# Nanobody changes against a Terapinvirus tail terminator

The target is the tail terminator protein of Terapinvirus, possibly a single domain of it.

Target sequence: MTEAVVDIEFPMELSNELLDSILVTAFDGDVGGSNYWLAGAEVSIDRKDTGGPYSYTRWVAVDIKYTDSGSEEPEDEDDELHEFRLDAEAIARGLRTVIKRKREDGKPSDRAKHVLEALVTNDGGMIDADDADLIVQYAVFGKAVFG

Starting binder, a 126-residue nanobody: QVQLVESGGGLVQPGGSLRLSCAASGSISRSNYMGWYRQAPGKQRELVAHIRGFILTVYADSVKGRFTISRDNAKNTVYLQMNSLKPEDTAVYYCNELRSRSLLALGDPNAGDSSWGQGTQVTVSS

The predicted pose of the binder on its target:
Amino acid sequence: MTEAVVDIEFPMELSNELLDSILVTAFDGDVGGSNYWLAGAEVSIDRKDTGGPYSYTRWVAVDIKYTDSGSEEPEDEDDELHEFRLDAEAIARGLRTVIKRKREDGKPSDRAKHVLEALVTNDGGMIDADDADLIVQYAVFGKAVFG
Amino acid sequence: QVQLVESGGGLVQPGGSLRLSCAASGSISRSNYMGWYRQAPGKQRELVAHIRGFILTVYADSVKGRFTISRDNAKNTVYLQMNSLKPEDTAVYYCNELRSRSLLALGDPNAGDSSWGQGTQVTVSS
């Protein structure tokens, strides 16, 4: 018996609103989110000169730091500190990777279906802290490493 | 609206260090931005550093590598560790709370509702 397969390439622009919502949710919580495995996160901004007393800023990435152990500082000589630039393309990669996740039976995971719905409806409110963390980990590692 | 009280300012020689504290009265959400701005005589108030949550930061280019912002929610307090101080760092330093959900709000106190402290003087002089 031959199974029918539909291969779909589905390009979508990642809205600034959805991107902002994913990153805020990933970095916002003290339980859940990505903060539990990060050693640092610094917003990289593109300063737009406005002539005013406060610079206009447009973020372009979040530059994260993490150790192999997920600690705030290296625990020993084998626990290296790494840096990664989380830009819009990295988050798009994380989204694609999460959405392609499958169960052992080959069907999409519940999380994959949930994240895909958030993407196609442009509804960042659907993304919770655990979703955002996995999107970030998949952007950085291609898989869930921490948690 | 919370009230913000800065402390830790003072006179220090170039190359020295200071640690500023900002204690908040009232309830502060971990999701709000907390930060430091400074104003030197004859200049406009400018960003020094902001933090959202515990870890997400932005710094002015002039202080990167020398200043570190941190937050202690148990004490309802934000800190600014200032190392390798220069005469150009002389200013009144103001604590700021910015109530906004957007990442674009980092470094822009007008992106949402702000609360300000009264300021603490930092003087770097020989």

The site on the target comprises a helix bearing D20, L23, V24 and F27, an acidic loop at D28–D30, and strands that include G40–I45 and V62. The starting binder pairs its CDR2 backbone with target A41 and V43 and rests CDR3 against the helix. Residues are numbered sequentially along each chain, not by an antibody scheme. All structures and shifts in binding described here are computed, and none is measured. Each step is compared with the baseline, the best design so far.

## 1. L103M

Binder L103, in CDR3, packs against target L23, V24 and W59, and its backbone hydrogen-bonds to target D20. With methionine, predicted affinity falls. M103 keeps these contacts and reaches target V43, while binder L56 loses target V62. The more flexible chain may cost more to order in this hydrophobic patch. Leucine stays.

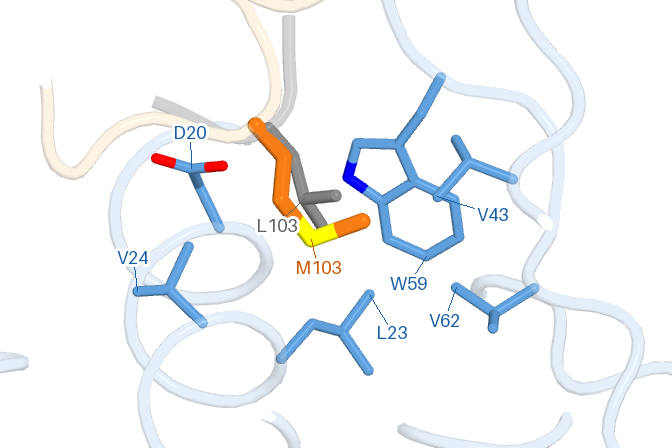
L103M near target D20, L23, V24, V43 and W59, with the old side chain gray, the new one orange and target residues blue. Throughout, dashed lines are the polar contacts of just the one model drawn; the text counts only contacts that most of the models share.

## 2. R30Y

In CDR1, binder R30 forms a salt bridge with target D30. Tyrosine leaves predicted affinity about level and is not kept. Y30 lies against target G29 instead, so either the bridge is worth little or the new packing offsets its loss.

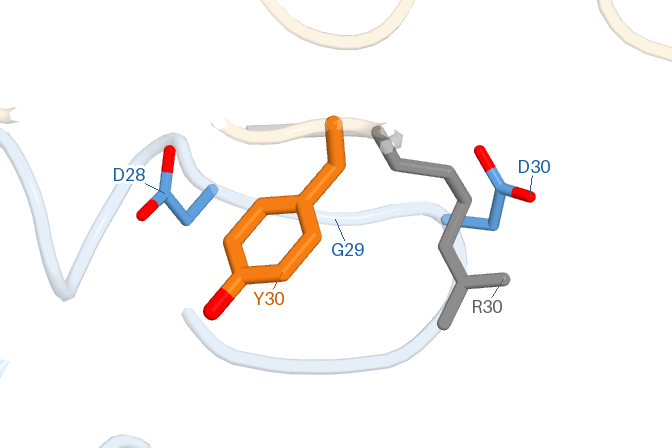
R30Y beside target D28, G29 and D30.

## 3. L103V and N110M

Both changes are in CDR3, where L103 sits on the target helix and N110 grazes target Y54. The pair is strongly disfavored by the calculation and is dropped. The binder can no longer be placed reliably, so no contacts explain the result. Valine may be too short for the patch, but its effect is not isolated.

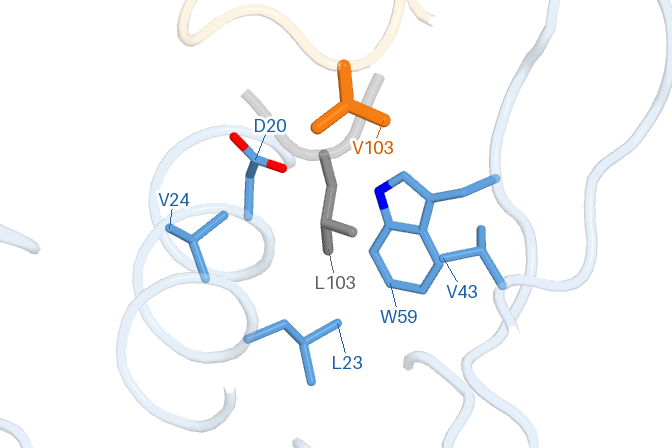
L103V laid onto the earlier pose, among target D20, L23, V24, V43 and W59.

## 4. R30E and Y59F

Binder R30 pairs with target D30, and Y59, in CDR2, rests against target E42. Predicted affinity rises, and both changes enter the baseline. F59 keeps the same packing without a hydroxyl, and binder R101 gains contact with target V24. E30 lies near the like-charged target D30, which should be unfavorable, so the contacts offer no clear explanation and neither change can be credited alone.

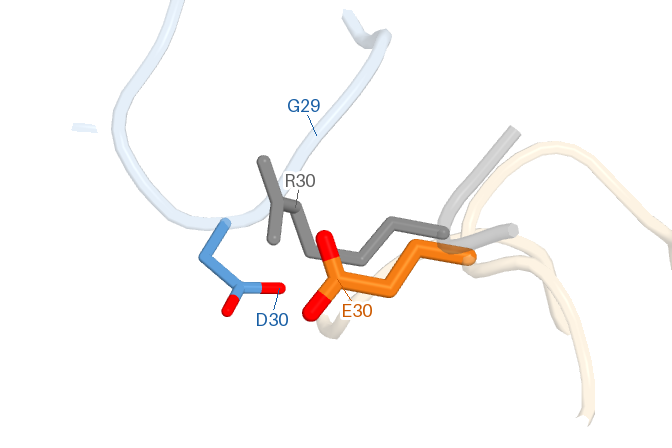
R30E beside target G29 and D30.

## 5. V58W and L103W

Binder V58, in CDR2, contacts target V43, while L103 covers target L23 and V24. With tryptophan at both positions, predicted affinity falls sharply, and the baseline stands. No dependable binding pose emerges. One or both large rings probably exceed the space available.

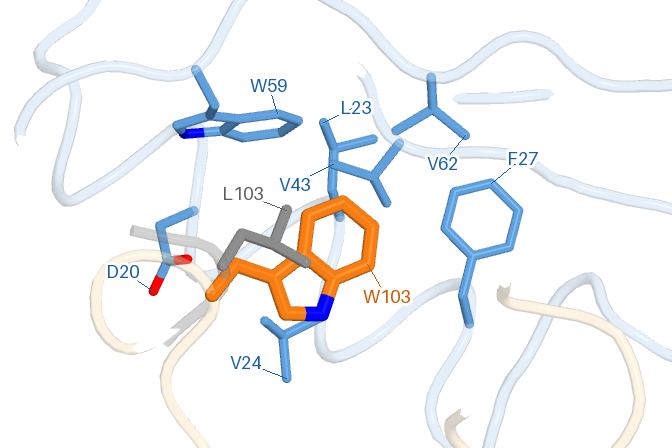
L103W among target L23, V24, F27, V43, W59 and V62.

## 6. G53A and I55T

In CDR2, G53 has no stable target contact. Binder I55 packs along target N35, L38, A39 and G40 and shares a backbone hydrogen bond with target A41. The calculation shows no clear preference, so neither change is kept. A53 and T55 only brush the target, while binder L106 and D108 gain contacts with target R47. These may compensate for the packing lost with the smaller, more polar threonine.

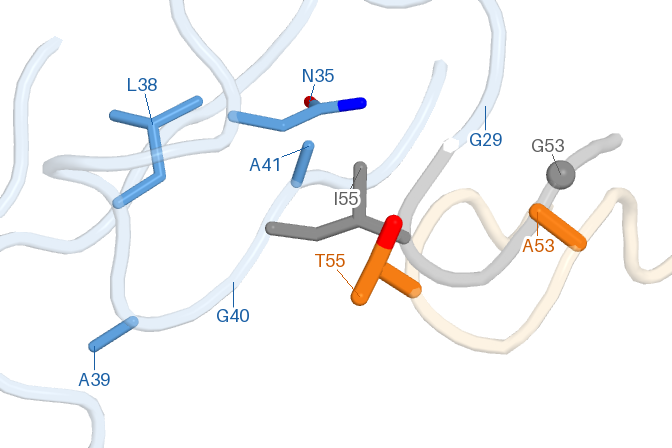
G53A and I55T near target G29, N35 and L38–A41.

## 7. F59H

Binder F59 lays a nonpolar ring against target E42. Histidine is favored by the calculation and joins the baseline. H59 retains the packing and hydrogen-bonds to target E42 through both side chain and backbone. Binder T57 also bonds to this glutamate, although framework K64 loses its salt bridge to it. A compact ring that can donate a hydrogen bond likely suits the carboxylate better.

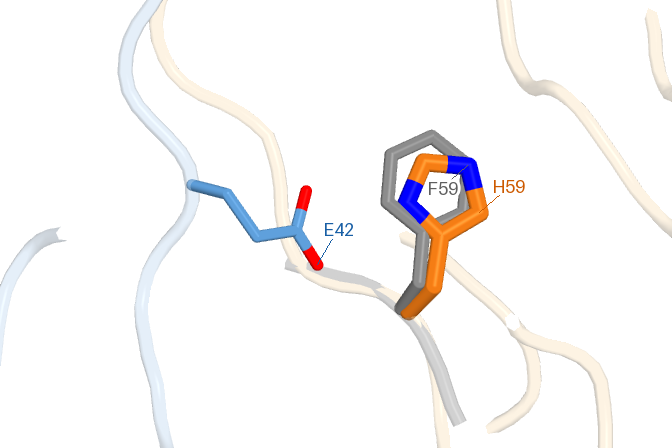
F59H beside target E42.

## 8. L56F and L106F

Binder L56, in CDR2, touches target F27, A41 and V43, and L106, in CDR3, touches target V43 and I45. A large fall in predicted affinity follows, and both leucines stay. F56 adds target V62, and F106 trades target I45 for a backbone hydrogen bond to target Y56. Binder S102 and L103 lose their hydrogen bonds to target D20, suggesting that the extra bulk displaces CDR3.

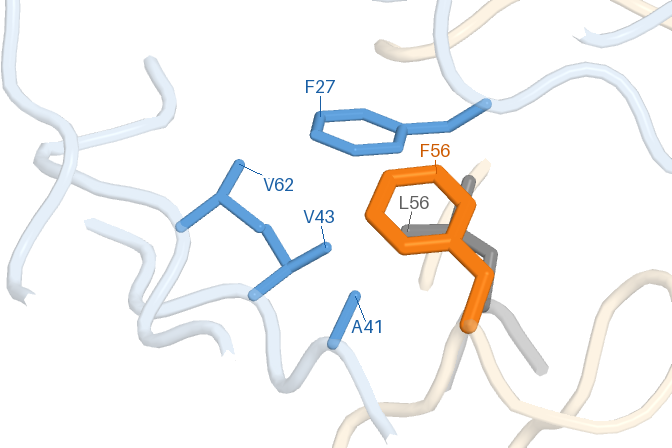
L56F among target F27, A41, V43 and V62.

## 9. P109D

In the baseline, CDR3 residue P109 makes no persistent target contact. Predicted affinity is essentially unchanged with aspartate, and proline remains. D109 skims target R47 and S55, apparently too loosely to benefit from the arginine's opposite charge.

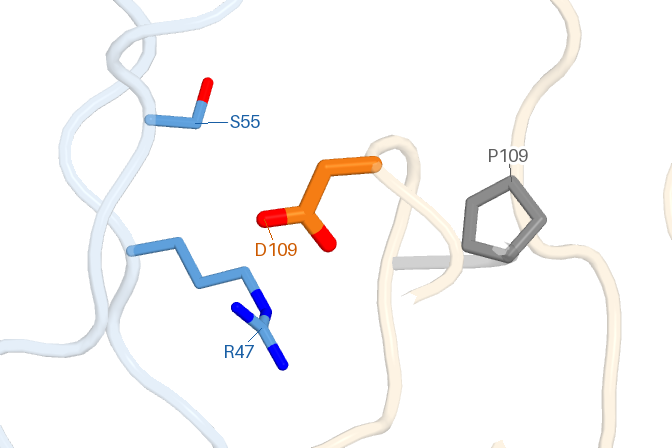
P109D near target R47 and S55, with the old binder laid onto the new pose.

## 10. S102V and P109M

Binder S102, in CDR3, hydrogen-bonds to target D20, whereas P109 has no steady partner. The calculation disfavors the pair, which is discarded. Valine lacks the bonding hydroxyl, and the backbone bond from binder L103 to target D20 also disappears. Binder V58 and L106 lose some packing, and M109 gains none. Loss of the polar anchor is the likeliest cause, though the changes are not separated.

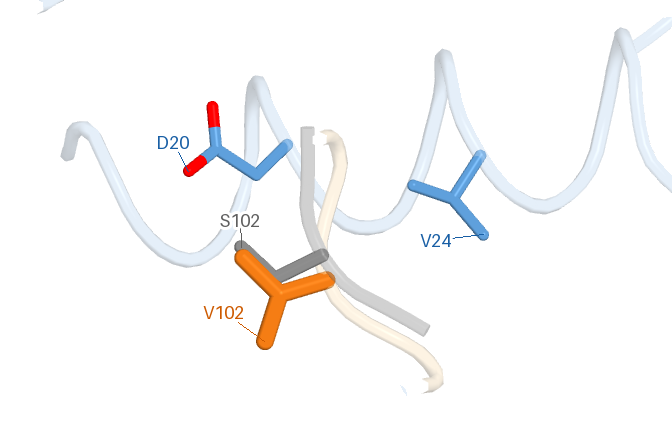
S102V beside target D20 and V24.

## 11. R101Y

Binder R101, in CDR3, makes only glancing contact with target V24. Tyrosine is neither favored nor disfavored by the calculation and is not adopted. Y101 touches that valine just as lightly, so the ring seems to find no extra surface.

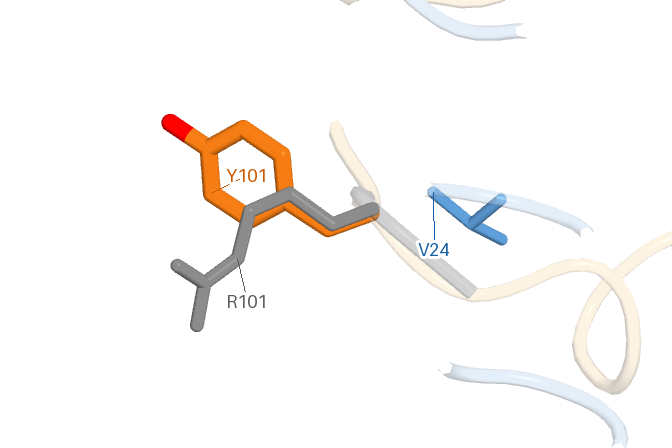
R101Y beside target V24.

## 12. R101K

The same binder arginine, at the edge of target V24, becomes lysine and keeps its charge. Predicted affinity holds about steady, and arginine stays. K101 is equally peripheral, which suggests a tolerant position in this baseline.

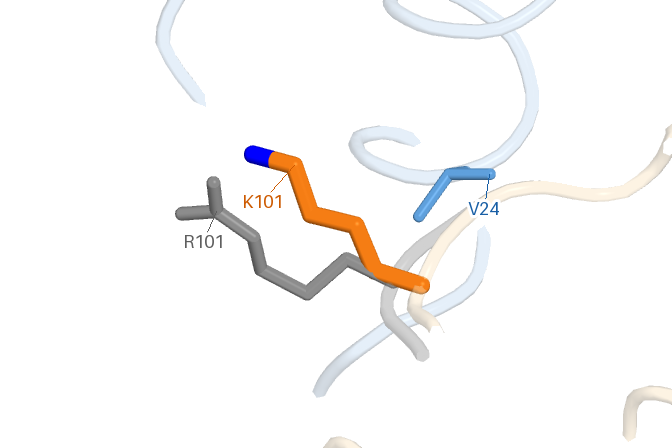
R101K beside target V24.

## 13. L103D and D108W

Binder L103 engages target D20, L23 and V24, while D108, further along CDR3, has no regular contact. Predicted affinity falls, and neither change is retained. The pose shifts, neither new residue settles on the target, and binder S102 loses its bond to target D20. Aspartate is plausibly a poor match for a hydrophobic patch beside another acid, although D108W may contribute.

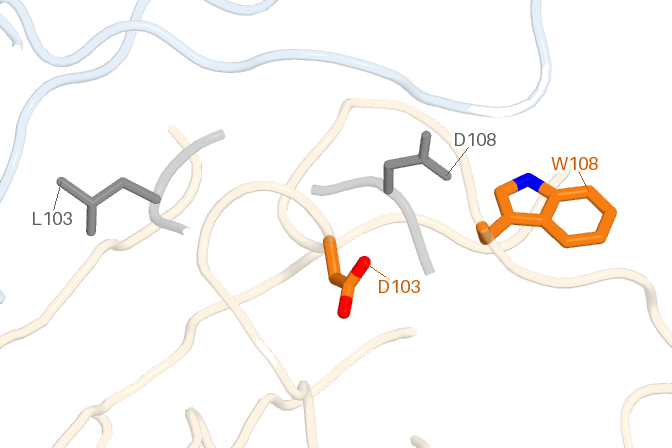
L103D and D108W, with the old binder laid onto the new pose and no target residue near enough to draw.

## 14. H59Y and R101G

Binder H59 hydrogen-bonds to target E42, and R101 grazes target V24. The calculation strongly disfavors this combination, leaving the baseline intact. Y59 still packs against target E42, but neither it nor binder T57 hydrogen-bonds to it. G101 only brushes the helix. Tyrosine's hydroxyl may reach too far to replace histidine, and glycine may also loosen CDR3.

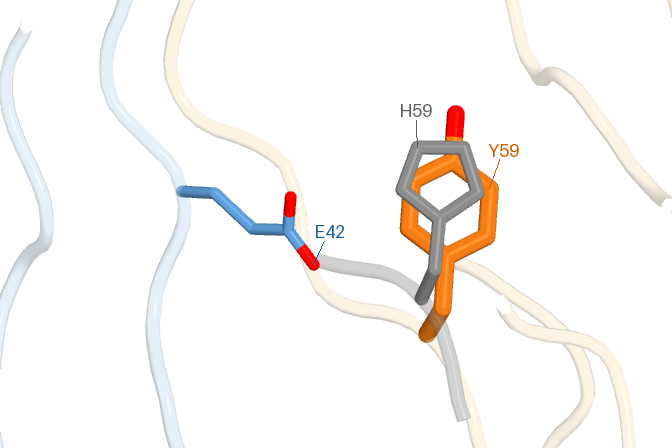
H59Y beside target E42.

## 15. R52I and F54P

In CDR2, R52 forms a salt bridge with target D28, and F54 leans on target D30. Predicted affinity rises, making this the new baseline. I52 scarcely reaches the target, but P54 fits against target G29, D30 and N35. Binder Y33 now packs against target D28 and hydrogen-bonds to it, while binder I55 loses its backbone bond to target A41. Proline may stiffen the turn, and removing arginine may make room for Y33, but the gain belongs to the pair.

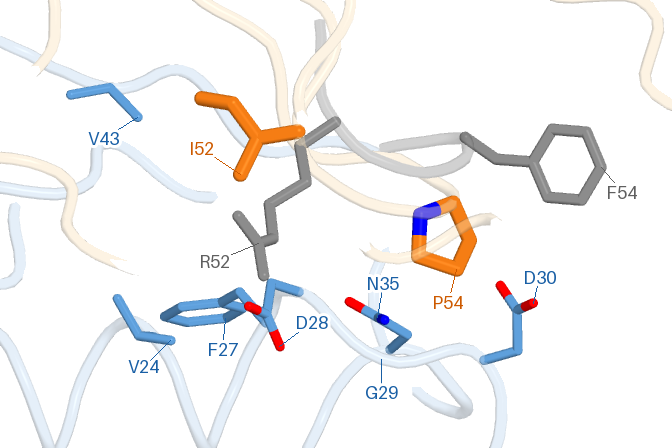
R52I and F54P near target D28, G29, D30, N35 and V43.

## 16. Y33F and L106N

Binder Y33, in CDR1, hydrogen-bonds to target D28, and the backbone of L106 bonds to target Y56. These changes are disfavored by the calculation and are not carried forward. F33, lacking the hydroxyl, has no stable contact, and N106 only skims target I45, Y56 and T57. Either lost hydrogen bond could account for the result.

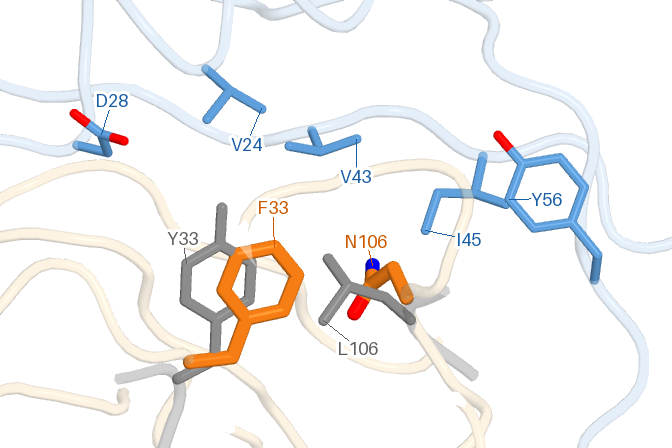
Y33F and L106N near target V24, D28, V43, I45 and Y56.

## The resulting design

The best design comes from step 15 and differs from the start by R30E, R52I, F54P and Y59H. Its predicted affinity is far higher than that of the starting binder, and its interface is modelled with confidence.

Final sequence: QVQLVESGGGLVQPGGSLRLSCAASGSISESNYMGWYRQAPGKQRELVAHIIGPILTVHADSVKGRFTISRDNAKNTVYLQMNSLKPEDTAVYYCNELRSRSLLALGDPNAGDSSWGQGTQVTVSS

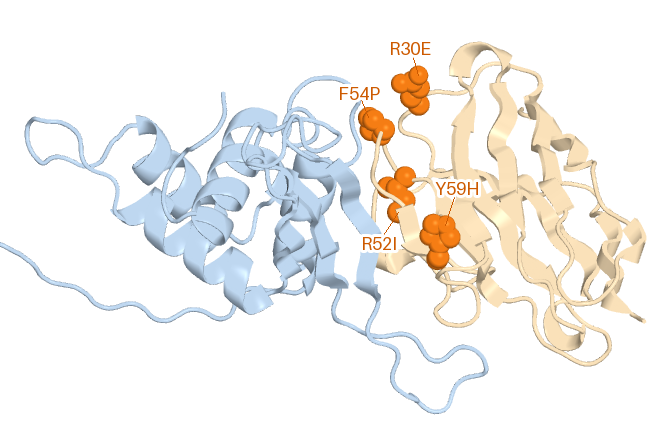
The final complex, with the target pale blue, the binder pale orange and side chains that differ from the start as orange spheres.

## What this target wants from a binder

The predictions favor a CDR2 that pairs with the target strand, with binder T57 bonding backbone to backbone with target A41 and V43. Aliphatic side chains at binder positions 55, 56 and 58 supply the surrounding packing. At position 59, histidine is preferred for facing target E42, and F59H is the only gain isolated by a single change.

On the helix, the calculation favors a small hydrogen-bond donor at binder position 102 for target D20, and leucine at 103 for target L23 and V24. At the acidic loop, it favors binder I52 and P54 together, with the Y33 hydroxyl facing target D28. The starting salt bridges appear dispensable, although binder R101 forms one with target D28 in the final model.

The predictions argue against pairs of aromatic substitutions at binder positions 56 and 106 or 58 and 103, and against replacing L103. They also disfavor designs that give up the hydrogen bonds to target D20, D28 or E42. Apart from L103M, these cautions rest on paired changes, so each residue's share remains uncertain.